Target, an acylphosphatase from Actinomycetota: MTGPGPRRDEARLSAWVHGHVQGVGFRWWTRARALELGLTGFASNRPDGRVHVVAQGSREACEKLLELLRSGETPGSVDKVIADWAEPDATMTGFSER

Starting antibody Fv: VH: QVQLQESGPGLVKPSETLSLTCTVSGGSISSDDVNWGWIRQPPGKGLEWIGSIYGIRSPFYNPSLKSRVTISVDTSKNQFSLKMNSMTAADTAVYYCARQRELEIEDSGGYSPIAFDYWGQGTLVTVSS VL: QSALTQPPSVSGAPGQRVAISCTGSSAFSSPGQNFHWYQQLPRTAPKLLIYGNSNRPSGVPDRFSGSQSGTSASLVITGLQPEDEADYFCQSILARPLARVFGTGTKVTVL

Co-folded model of the target and the binder:
């Protein structure tokens, strides 16, 4: 039962969050939820007012985070979340606010 | 520098609705990076958060007060407001408005705690027959 | 359930050290949970004193310091001065549901 590289159930979520999401505690909230789910990655304020959320871990945990970002429970006001999926990056550790 | 000033009646009869306004100067109430809040303090007692609004459109409230509280924004007047229905003697308090925002921590870069960094001077509201 | 408990009062002579605890329940255990402190001088509005556990806004003397341990926070005043006589409130936020919670408050008396 041995395999090289990332676990086969690992995924990388790239989510672009639109709305009133900067300066409101959104990155802090997202980081807290991601860590509770065992995810690595980051939440980054973008100059155009969006927040870019990258999360890596099990597909199920990433999908749960995406559900939370769309739930209406976040700080601020989320208008939409554009999600893309990619191959995991094995060097990712922790979850940071950027 | 941002300044906040509460205005409204100092006396409210039992069962009536309190209406308070906070006028913001030295900054825009529509700023993308701030929240606006209402906090009250009964005489001789502690601070109680009533509710806040993210920017101009997303209010959220203390669960114990939610059924009788509305917070709204008037961008044309650079003001936000509190309405509280069904006032009783227990609602007698100094009412404060305040700004809340993410604050920078030097050397962290990635950690921005959110706190009430500017407060109005407060207005006493007495509920009396 | 969602309370931040402080001692009702503490006192000290000028020059002494006082500490104020802020004890939170398990509701305050989110990753990155942090605490703020507000000073309320007599008959005035609260003023931000410490944010993000240990950070001082411009103009707050370095004799005020804050720290966090688990779900609790502490404010320490060293070199206590007469103008430090005030009420002090801790504060934190809850994430689910979103809320703001103030501590019960502590009166500091300077003897």
């Amino acid at each position: 039962m041995t395999g090289p590289g990332p676990r086969r159930d690992e995924a990388r979520l790239s989510a672009w969050v639109h709305g009133h999401v900067q300066g409101v505690g959104f990155r802090w909230w997202t980081r807290a939820r991601a860590l509770e789910l065992g995810l690595t990655g980051f939440a980054s304020n973008r100059p155009d007012g969006r927040v870019h959320v990258v999360a890596q871990g099990s597909r199920e945990a990433c999908e749960k985070l995406l559900e939370l970002l769309r739930s209406g429970e976040t700080p601020g006001s989320v208008d939409k979340v554009i999600a893309d999926w990619a191959e995991p990056d094995a060097t990712m550790t922790g979850f940071s606010e950027r | 520098q941002v300044q906040l000033q509460e205005s409204g009646p100092g006396l409210v009869k039992p069962s009536e609705t309190l209406s308070l306004t906070c006028t913001v100067s030295g900054g825009s109430i529509s700023s993308d990076d701030v929240n606006w809040g209402w906090i009250r303090q009964p005489p001789g007692k502690g601070l109680e958060w009533i509710g806040s609004i993210y920017g101009i459109r997303s209010p959220f409230y203390n669960p114990s007060l939610k059924s009788r509280v509305t917070i709204s924004v008037d961008t044309s007047k650079n003001q936000f407001s509190l309405k509280m229905n069904s006032m009783t003697a227990a609602d007698t308090a100094v009412y404060y408005c305040a700004r809340q925002r993410e604050l920078e921590i030097e050397d962290s870069g990635g950690y921005s705690p959110i706190a009430f960094d500017y407060w109005g001077q407060g207005t006493l509201v007495t509920v009396s027959s | 359930q969602s309370a931040l408990t402080q001692p009702p009062s503490v006192s000290g002579a000028p020059g002494q050290r006082v500490a104020i605890s802020c004890t939170g329940s398990s509701a305050f255990s989110s990753p990155g949970q942090n605490f703020h402190w507000y000073q309320q001088l007599p008959r005035t509005a609260p003023k931000l004193l410490i944010y993000g556990n240990s950070n001082r806004p411009s103009g707050v003397p370095d004799r005020f310091s804050g720290s966090q341990s688990g779900t609790s926070a502490s404010l320490v005043i060293t070199g206590l001065q007469p103008e430090d006589e005030a009420d002090y409130f801790c504060q934190s936020i809850l994430a689910r549901p979103l809320a703001r919670v103030f501590g019960t408050g502590t009166k500091v008396t300077v003897l």

The site spans a target helix (F26 to E36), the Q22–G25 and P75–G76 loops, and strand residues H20, S77, D79 and E97. VH mainly covers the loops and strands, while VL lies against the helix. Binder residues are marked VH or VL and numbered sequentially along each chain; unmarked residues are the target's. All complexes here are computer models, and every binding outcome is a prediction drawn from them rather than a measurement.

## Variant 1

VH Y54L, S58G and G110H together underperform the starting design by a wide margin in silico. VH Y54 packs against V24, P75 and G76, VH S58 hydrogen-bonds to S77, and VH G110 grazes E97. The variant has no reliable pose, plausibly because it gives up both a broad ring and a bonding hydroxyl.

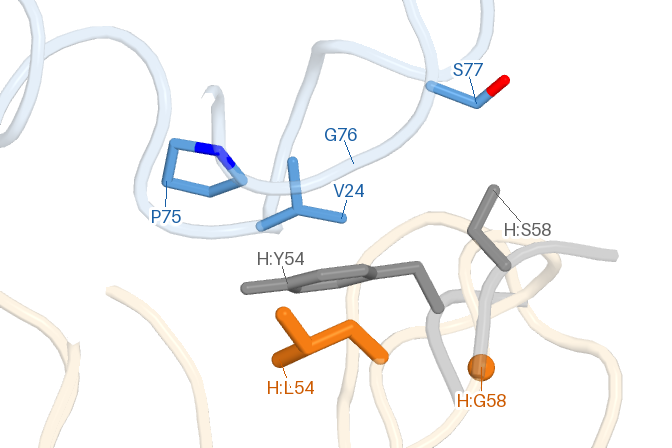
VH Y54L and S58G near V24, P75, G76 and S77, with old side chains gray, new ones orange and target residues blue. Here and below, any dashes link polar atoms that lie close in one sampled model; the text follows the consensus of the predictions, so the two can differ.

## Variant 2

VH S112Y is expected to hurt badly. The serine only brushes R27 and E97, yet with tyrosine the complex cannot be modeled confidently. This CDR-H3 position may lack room for a ring.

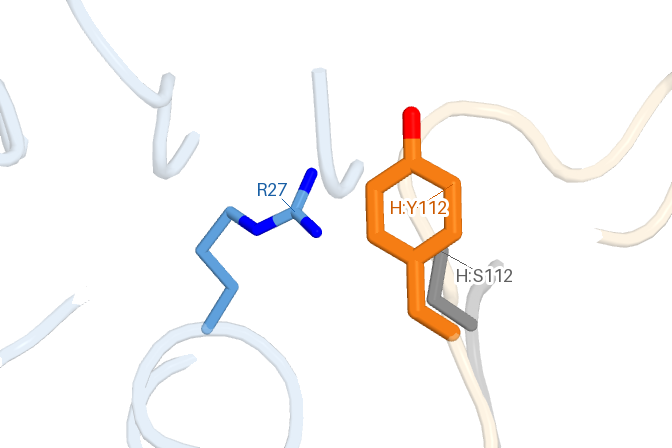
VH S112Y near R27, laid onto the earlier pose.

## Variant 3

VH D32E falls far behind in silico. The aspartate makes a hydrogen bond to H20 involving backbone. Glutamate keeps the charge and adds just one methylene, so the contacts do little to explain why the pose becomes uncertain.

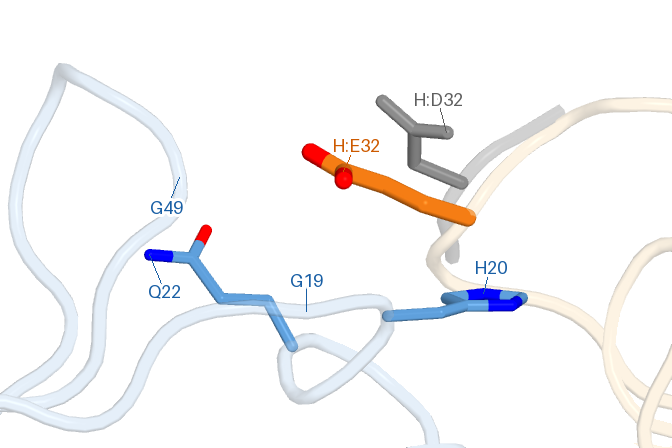
VH D32E near H20 and Q22, laid onto the earlier pose.

## Variant 4

Combining VH Y111H and S112L with VL G32Q is expected to hurt severely. The VH residues lightly touch E97, VH S112 also reaches R27, and VL G32 forms a backbone hydrogen bond with W28. No dependable pose emerges. Crowding at either small residue is possible, though neither edit is isolated.

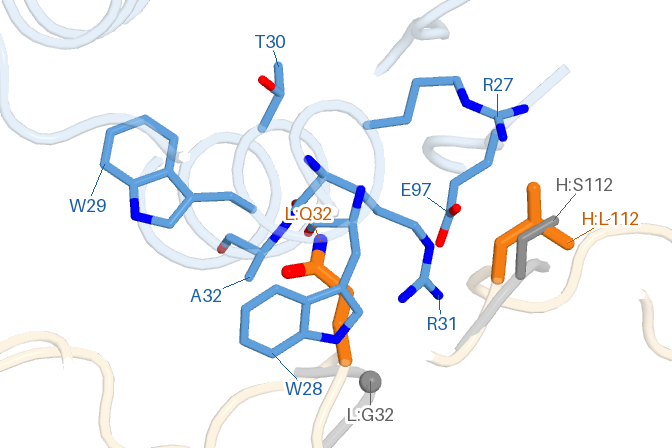
VL G32Q and VH S112L near R27, W28 and E97, laid onto the earlier pose.

## Variant 5

VH Y54S, S58Q and G110N strongly underperform in silico, without a settled binding mode. Serine is too short to cover V24 and P75 as VH Y54 does, and glutamine may overshoot the bond from VH S58 to S77. Asparagine could also constrain CDR-H3 near E97.

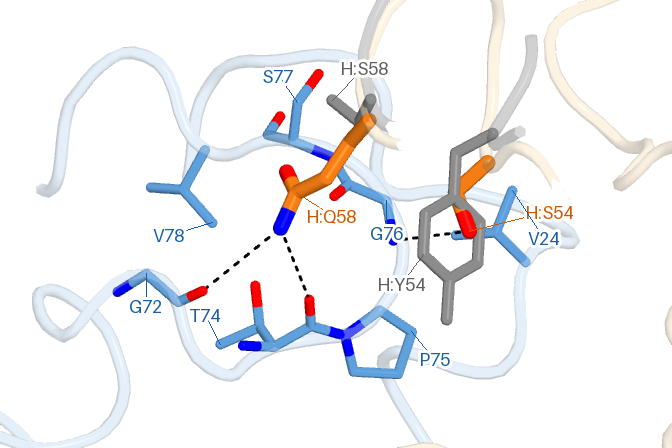
VH Y54S and S58Q near V24, P75, G76 and S77.

## Variant 6

A large loss is predicted for VH Y54D and S58A with VL R96Y, and the binder's placement is unclear. The VL edit removes a positive charge beside R33, which could relieve repulsion. However, VH now offers a carboxylate to nonpolar V24 and P75 and has no hydroxyl for S77, which may outweigh any relief.

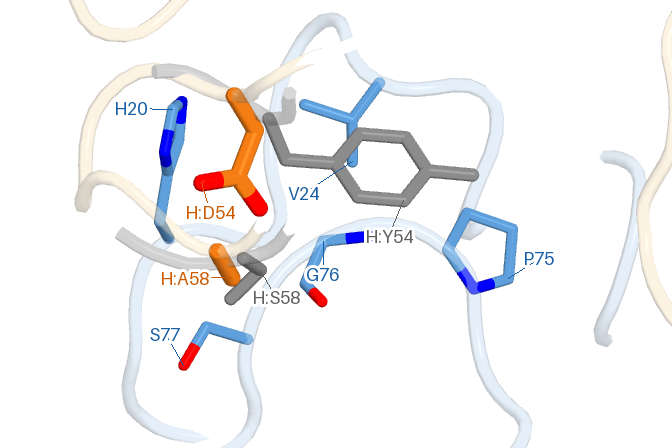
VH Y54D and S58A near V24, P75 and S77, laid onto the earlier pose.

## Variant 7

VH S31M and R101K with VL I93T are expected to hurt greatly and yield no trustworthy pose. The original VH residues only skim H20 and G23, respectively, whereas VL I93 packs on W28. A smaller, more polar threonine may cover that indole poorly, though the VH edits could also contribute.

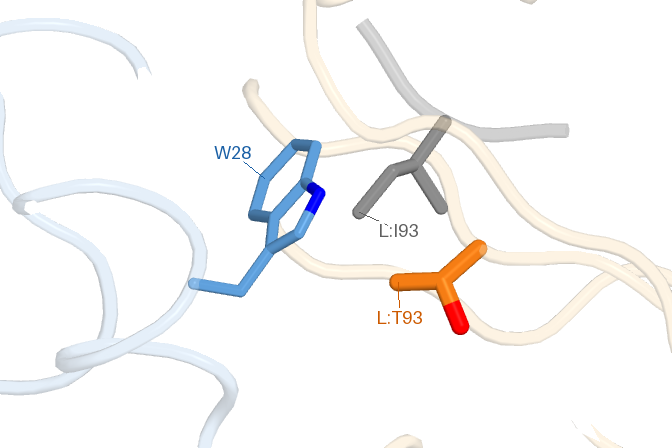
VL I93T beside W28.

## Variant 8

VH Y111W with VL A95V and L98T underperforms heavily in silico. VH Y111 grazes E97, VL A95 packs on W28 and makes a backbone hydrogen bond with W29, and VL L98 rests on P75. The new arrangement is unresolved. Threonine may lose nonpolar contact with the proline, but the edits cannot be separated.

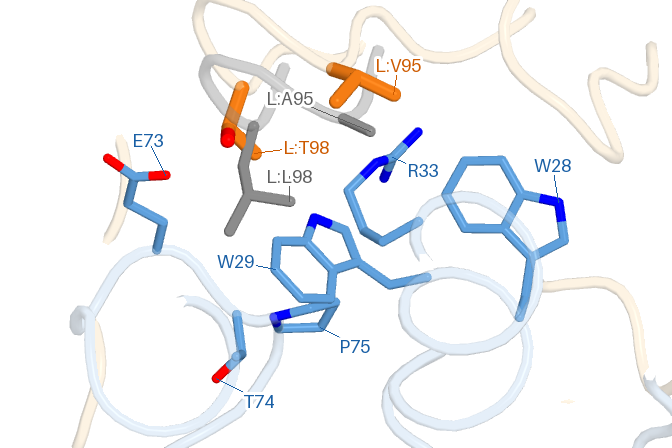
VL L98T and A95V near W28, W29 and P75, laid onto the earlier pose.

## Variant 9

VL N34Q, A95L and L98Y outperform the starting design in silico, and this variant becomes the working design. VL Q34 packs on W28, which the shorter asparagine hardly reached. VL L95 loses the hydrogen bond to W29 but spreads across W28, W29, A32 and R33. VL Y98 keeps P75, adds W28 and hydrogen-bonds to the V24 backbone.

Elsewhere, VH N35 gains packing on V24 and VH G110 a backbone bond with E97, while VL R96 stops packing on R33. Fuller enclosure of W28 is a likely reason for the gain, with credit belonging to the set.

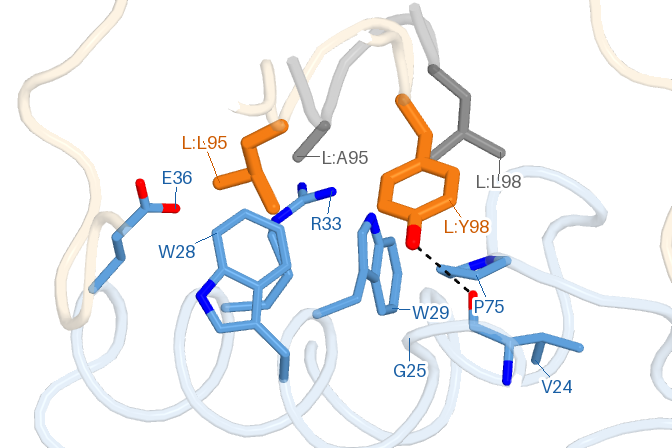
VL A95L and L98Y near V24, W28, W29, R33 and P75.

## Variant 10

Against the new working design, VL L95Y is expected to hurt sharply. Leucine fits against W28, W29, A32 and R33, while tyrosine gives no convincing pose. This patch of helix seems to accept an aliphatic side chain more readily than a long, rigid aromatic one.

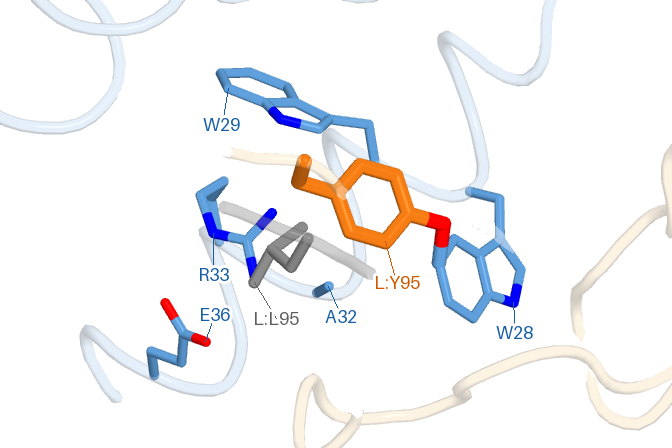
VL L95Y near W28, W29, A32 and R33.

## Variant 11

VH G55Q with VL Q34Y and I93Y trails far behind in silico, leaving the docking uncertain. VL Q34 and I93 both already pack on W28, so tyrosines may overfill that space. VH G55, just touching H20, may also have little room for a side chain.

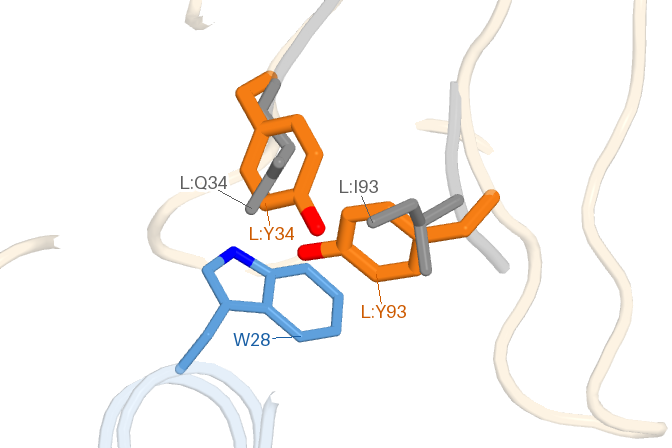
VL I93Y and Q34Y around W28, laid onto the earlier pose.

## Variant 12

VH G109A with VL S30K and Q33G is expected to hurt considerably. VH G109 has no persistent target contact, and VL S30 and Q33 only brush E36 and W28. Such light contacts do not explain the loss of a defined pose; removing one glycine and adding another may reshape the loops.

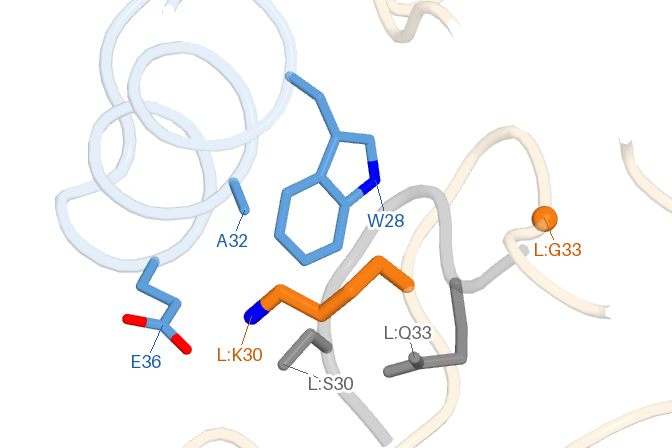
VL S30K and Q33G near W28, A32 and E36, laid onto the earlier pose.

## Variant 13

On its own, VH Y111L underperforms markedly in silico. In the working design the tyrosine packs on E97, and with leucine no stable placement is found. The ring may support both that contact and the shape of CDR-H3.

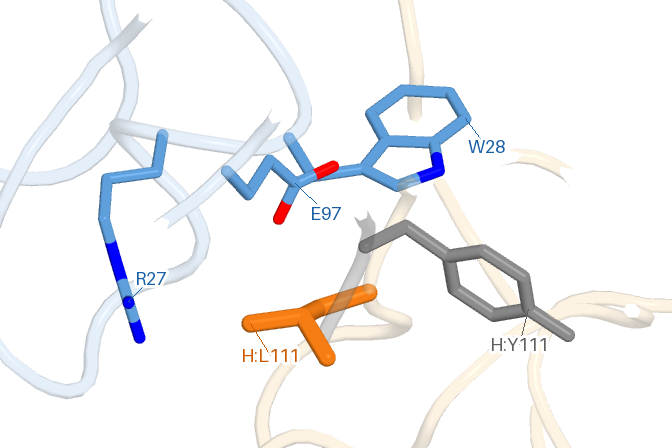
VH Y111L near R27, W28 and E97.

## Variant 14

VH D32R is expected to help and is carried into the working design. The aspartate by now only grazes H20, Q22 and G23, and arginine likewise grazes H20 and Q22. The VH N35 packing on V24 and the VH G110 bond with E97 disappear. These contacts do not account for the gain. Since glutamate fared poorly here in the starting design, charge may matter more than length.

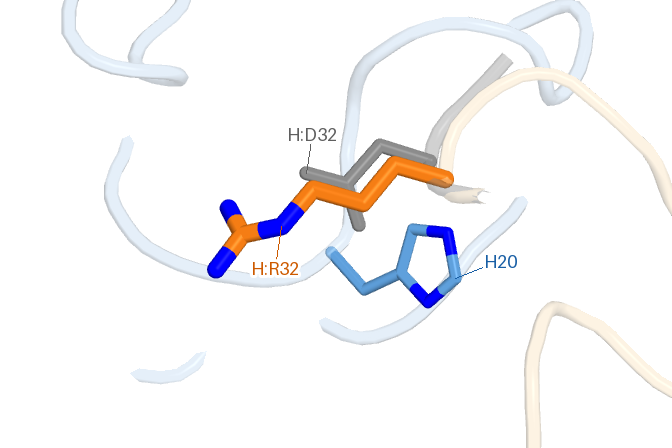
VH D32R beside H20.

## Variant 15

VH E106G is expected to hurt substantially. The glutamate has no steady contact with the target, so the interface does not explain why the variant lacks a credible pose. Glycine may make the long CDR-H3 too flexible.

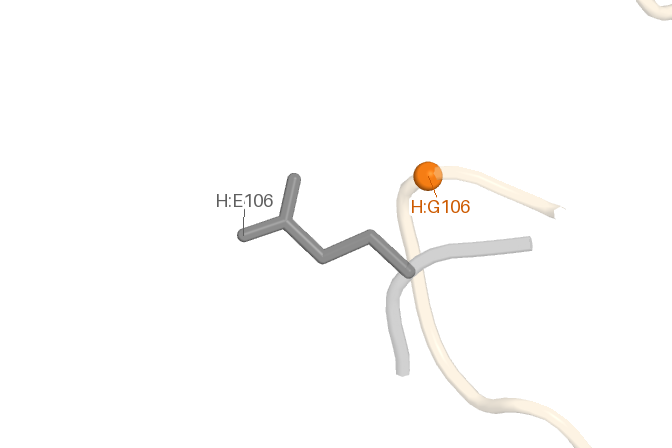
VH E106G, with no target residue close enough to draw.

## Variant 16

With VH E102S, the design underperforms drastically in silico and cannot be placed with confidence. The glutamate packs on G23, hydrogen-bonds to the V24 and G25 backbone, and forms a salt bridge with R27. A carboxylate suits backbone amides beside an arginine, and serine probably lacks both the reach and the charge to replace it.

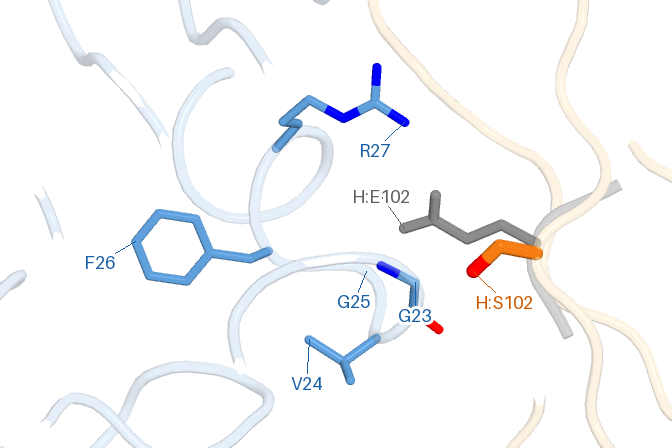
VH E102S near G23, V24, G25 and R27, laid onto the earlier pose.

## Variant 17

VL Y98D is expected to hurt a great deal. Aspartate retains only a faint touch on P75, losing the W28 packing and the bond to V24. VL P31 also loses its packing on E36, and VL L95 on A32. New hydrogen bonds from VH V34, R57 and E102 to H20, S77 and G23, respectively, do not compensate. A short, charged side chain appears ill-suited to the nonpolar space between W28 and P75.

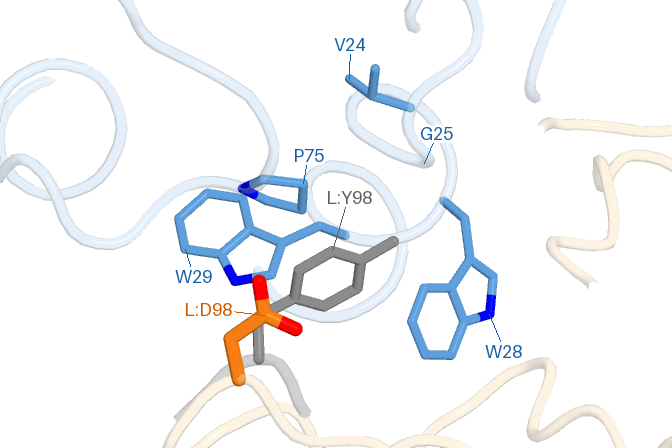
VL Y98D near V24, W28 and P75.

## The resulting design

The best design is variant 14, carrying VH D32R and VL N34Q, A95L and L98Y. It far outperforms the start in silico, with moderate confidence in the predicted interface.

Final sequence: VH: QVQLQESGPGLVKPSETLSLTCTVSGGSISSRDVNWGWIRQPPGKGLEWIGSIYGIRSPFYNPSLKSRVTISVDTSKNQFSLKMNSMTAADTAVYYCARQRELEIEDSGGYSPIAFDYWGQGTLVTVSS VL: QSALTQPPSVSGAPGQRVAISCTGSSAFSSPGQQFHWYQQLPRTAPKLLIYGNSNRPSGVPDRFSGSQSGTSASLVITGLQPEDEADYFCQSILLRPYARVFGTGTKVTVL

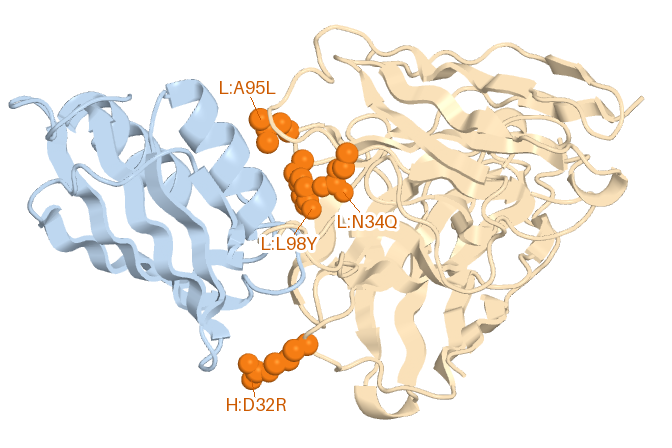
The final complex, target pale blue and binder pale orange, with side chains that differ from the start as orange spheres.

## What the target wants

The predictions favor close packing around W28 by VL Q34, I93, L95 and Y98, alongside the backbone bond from VL G32. VL 95 suits a medium aliphatic side chain, and VL 98 an aromatic one that spans W28 and P75 and bonds to V24. Further along the helix, VL P31 covers A32, L35 and E36, and VL R96 pairs with E36 despite lying near R33.

On the VH side, the models favor the carboxylate of VH E102 against the G23–G25 loop and R27, the ring of VH Y111, and arginine at VH 32. VH Y54 covers H20, V24, P75 and G76 and is worth keeping, though it was only ever changed alongside other residues. VH I114 packs on V24, VH N35 bonds to the G23 backbone, and VH R57 pairs with D79.

The predictions argue against tyrosine at VL 95 or VH 112, aspartate at VL 98, glutamate at VH 32 and serine at VH 102. They also caution against treating CDR-H3 residues as free to change because they make little contact, as VH S112Y and E106G show.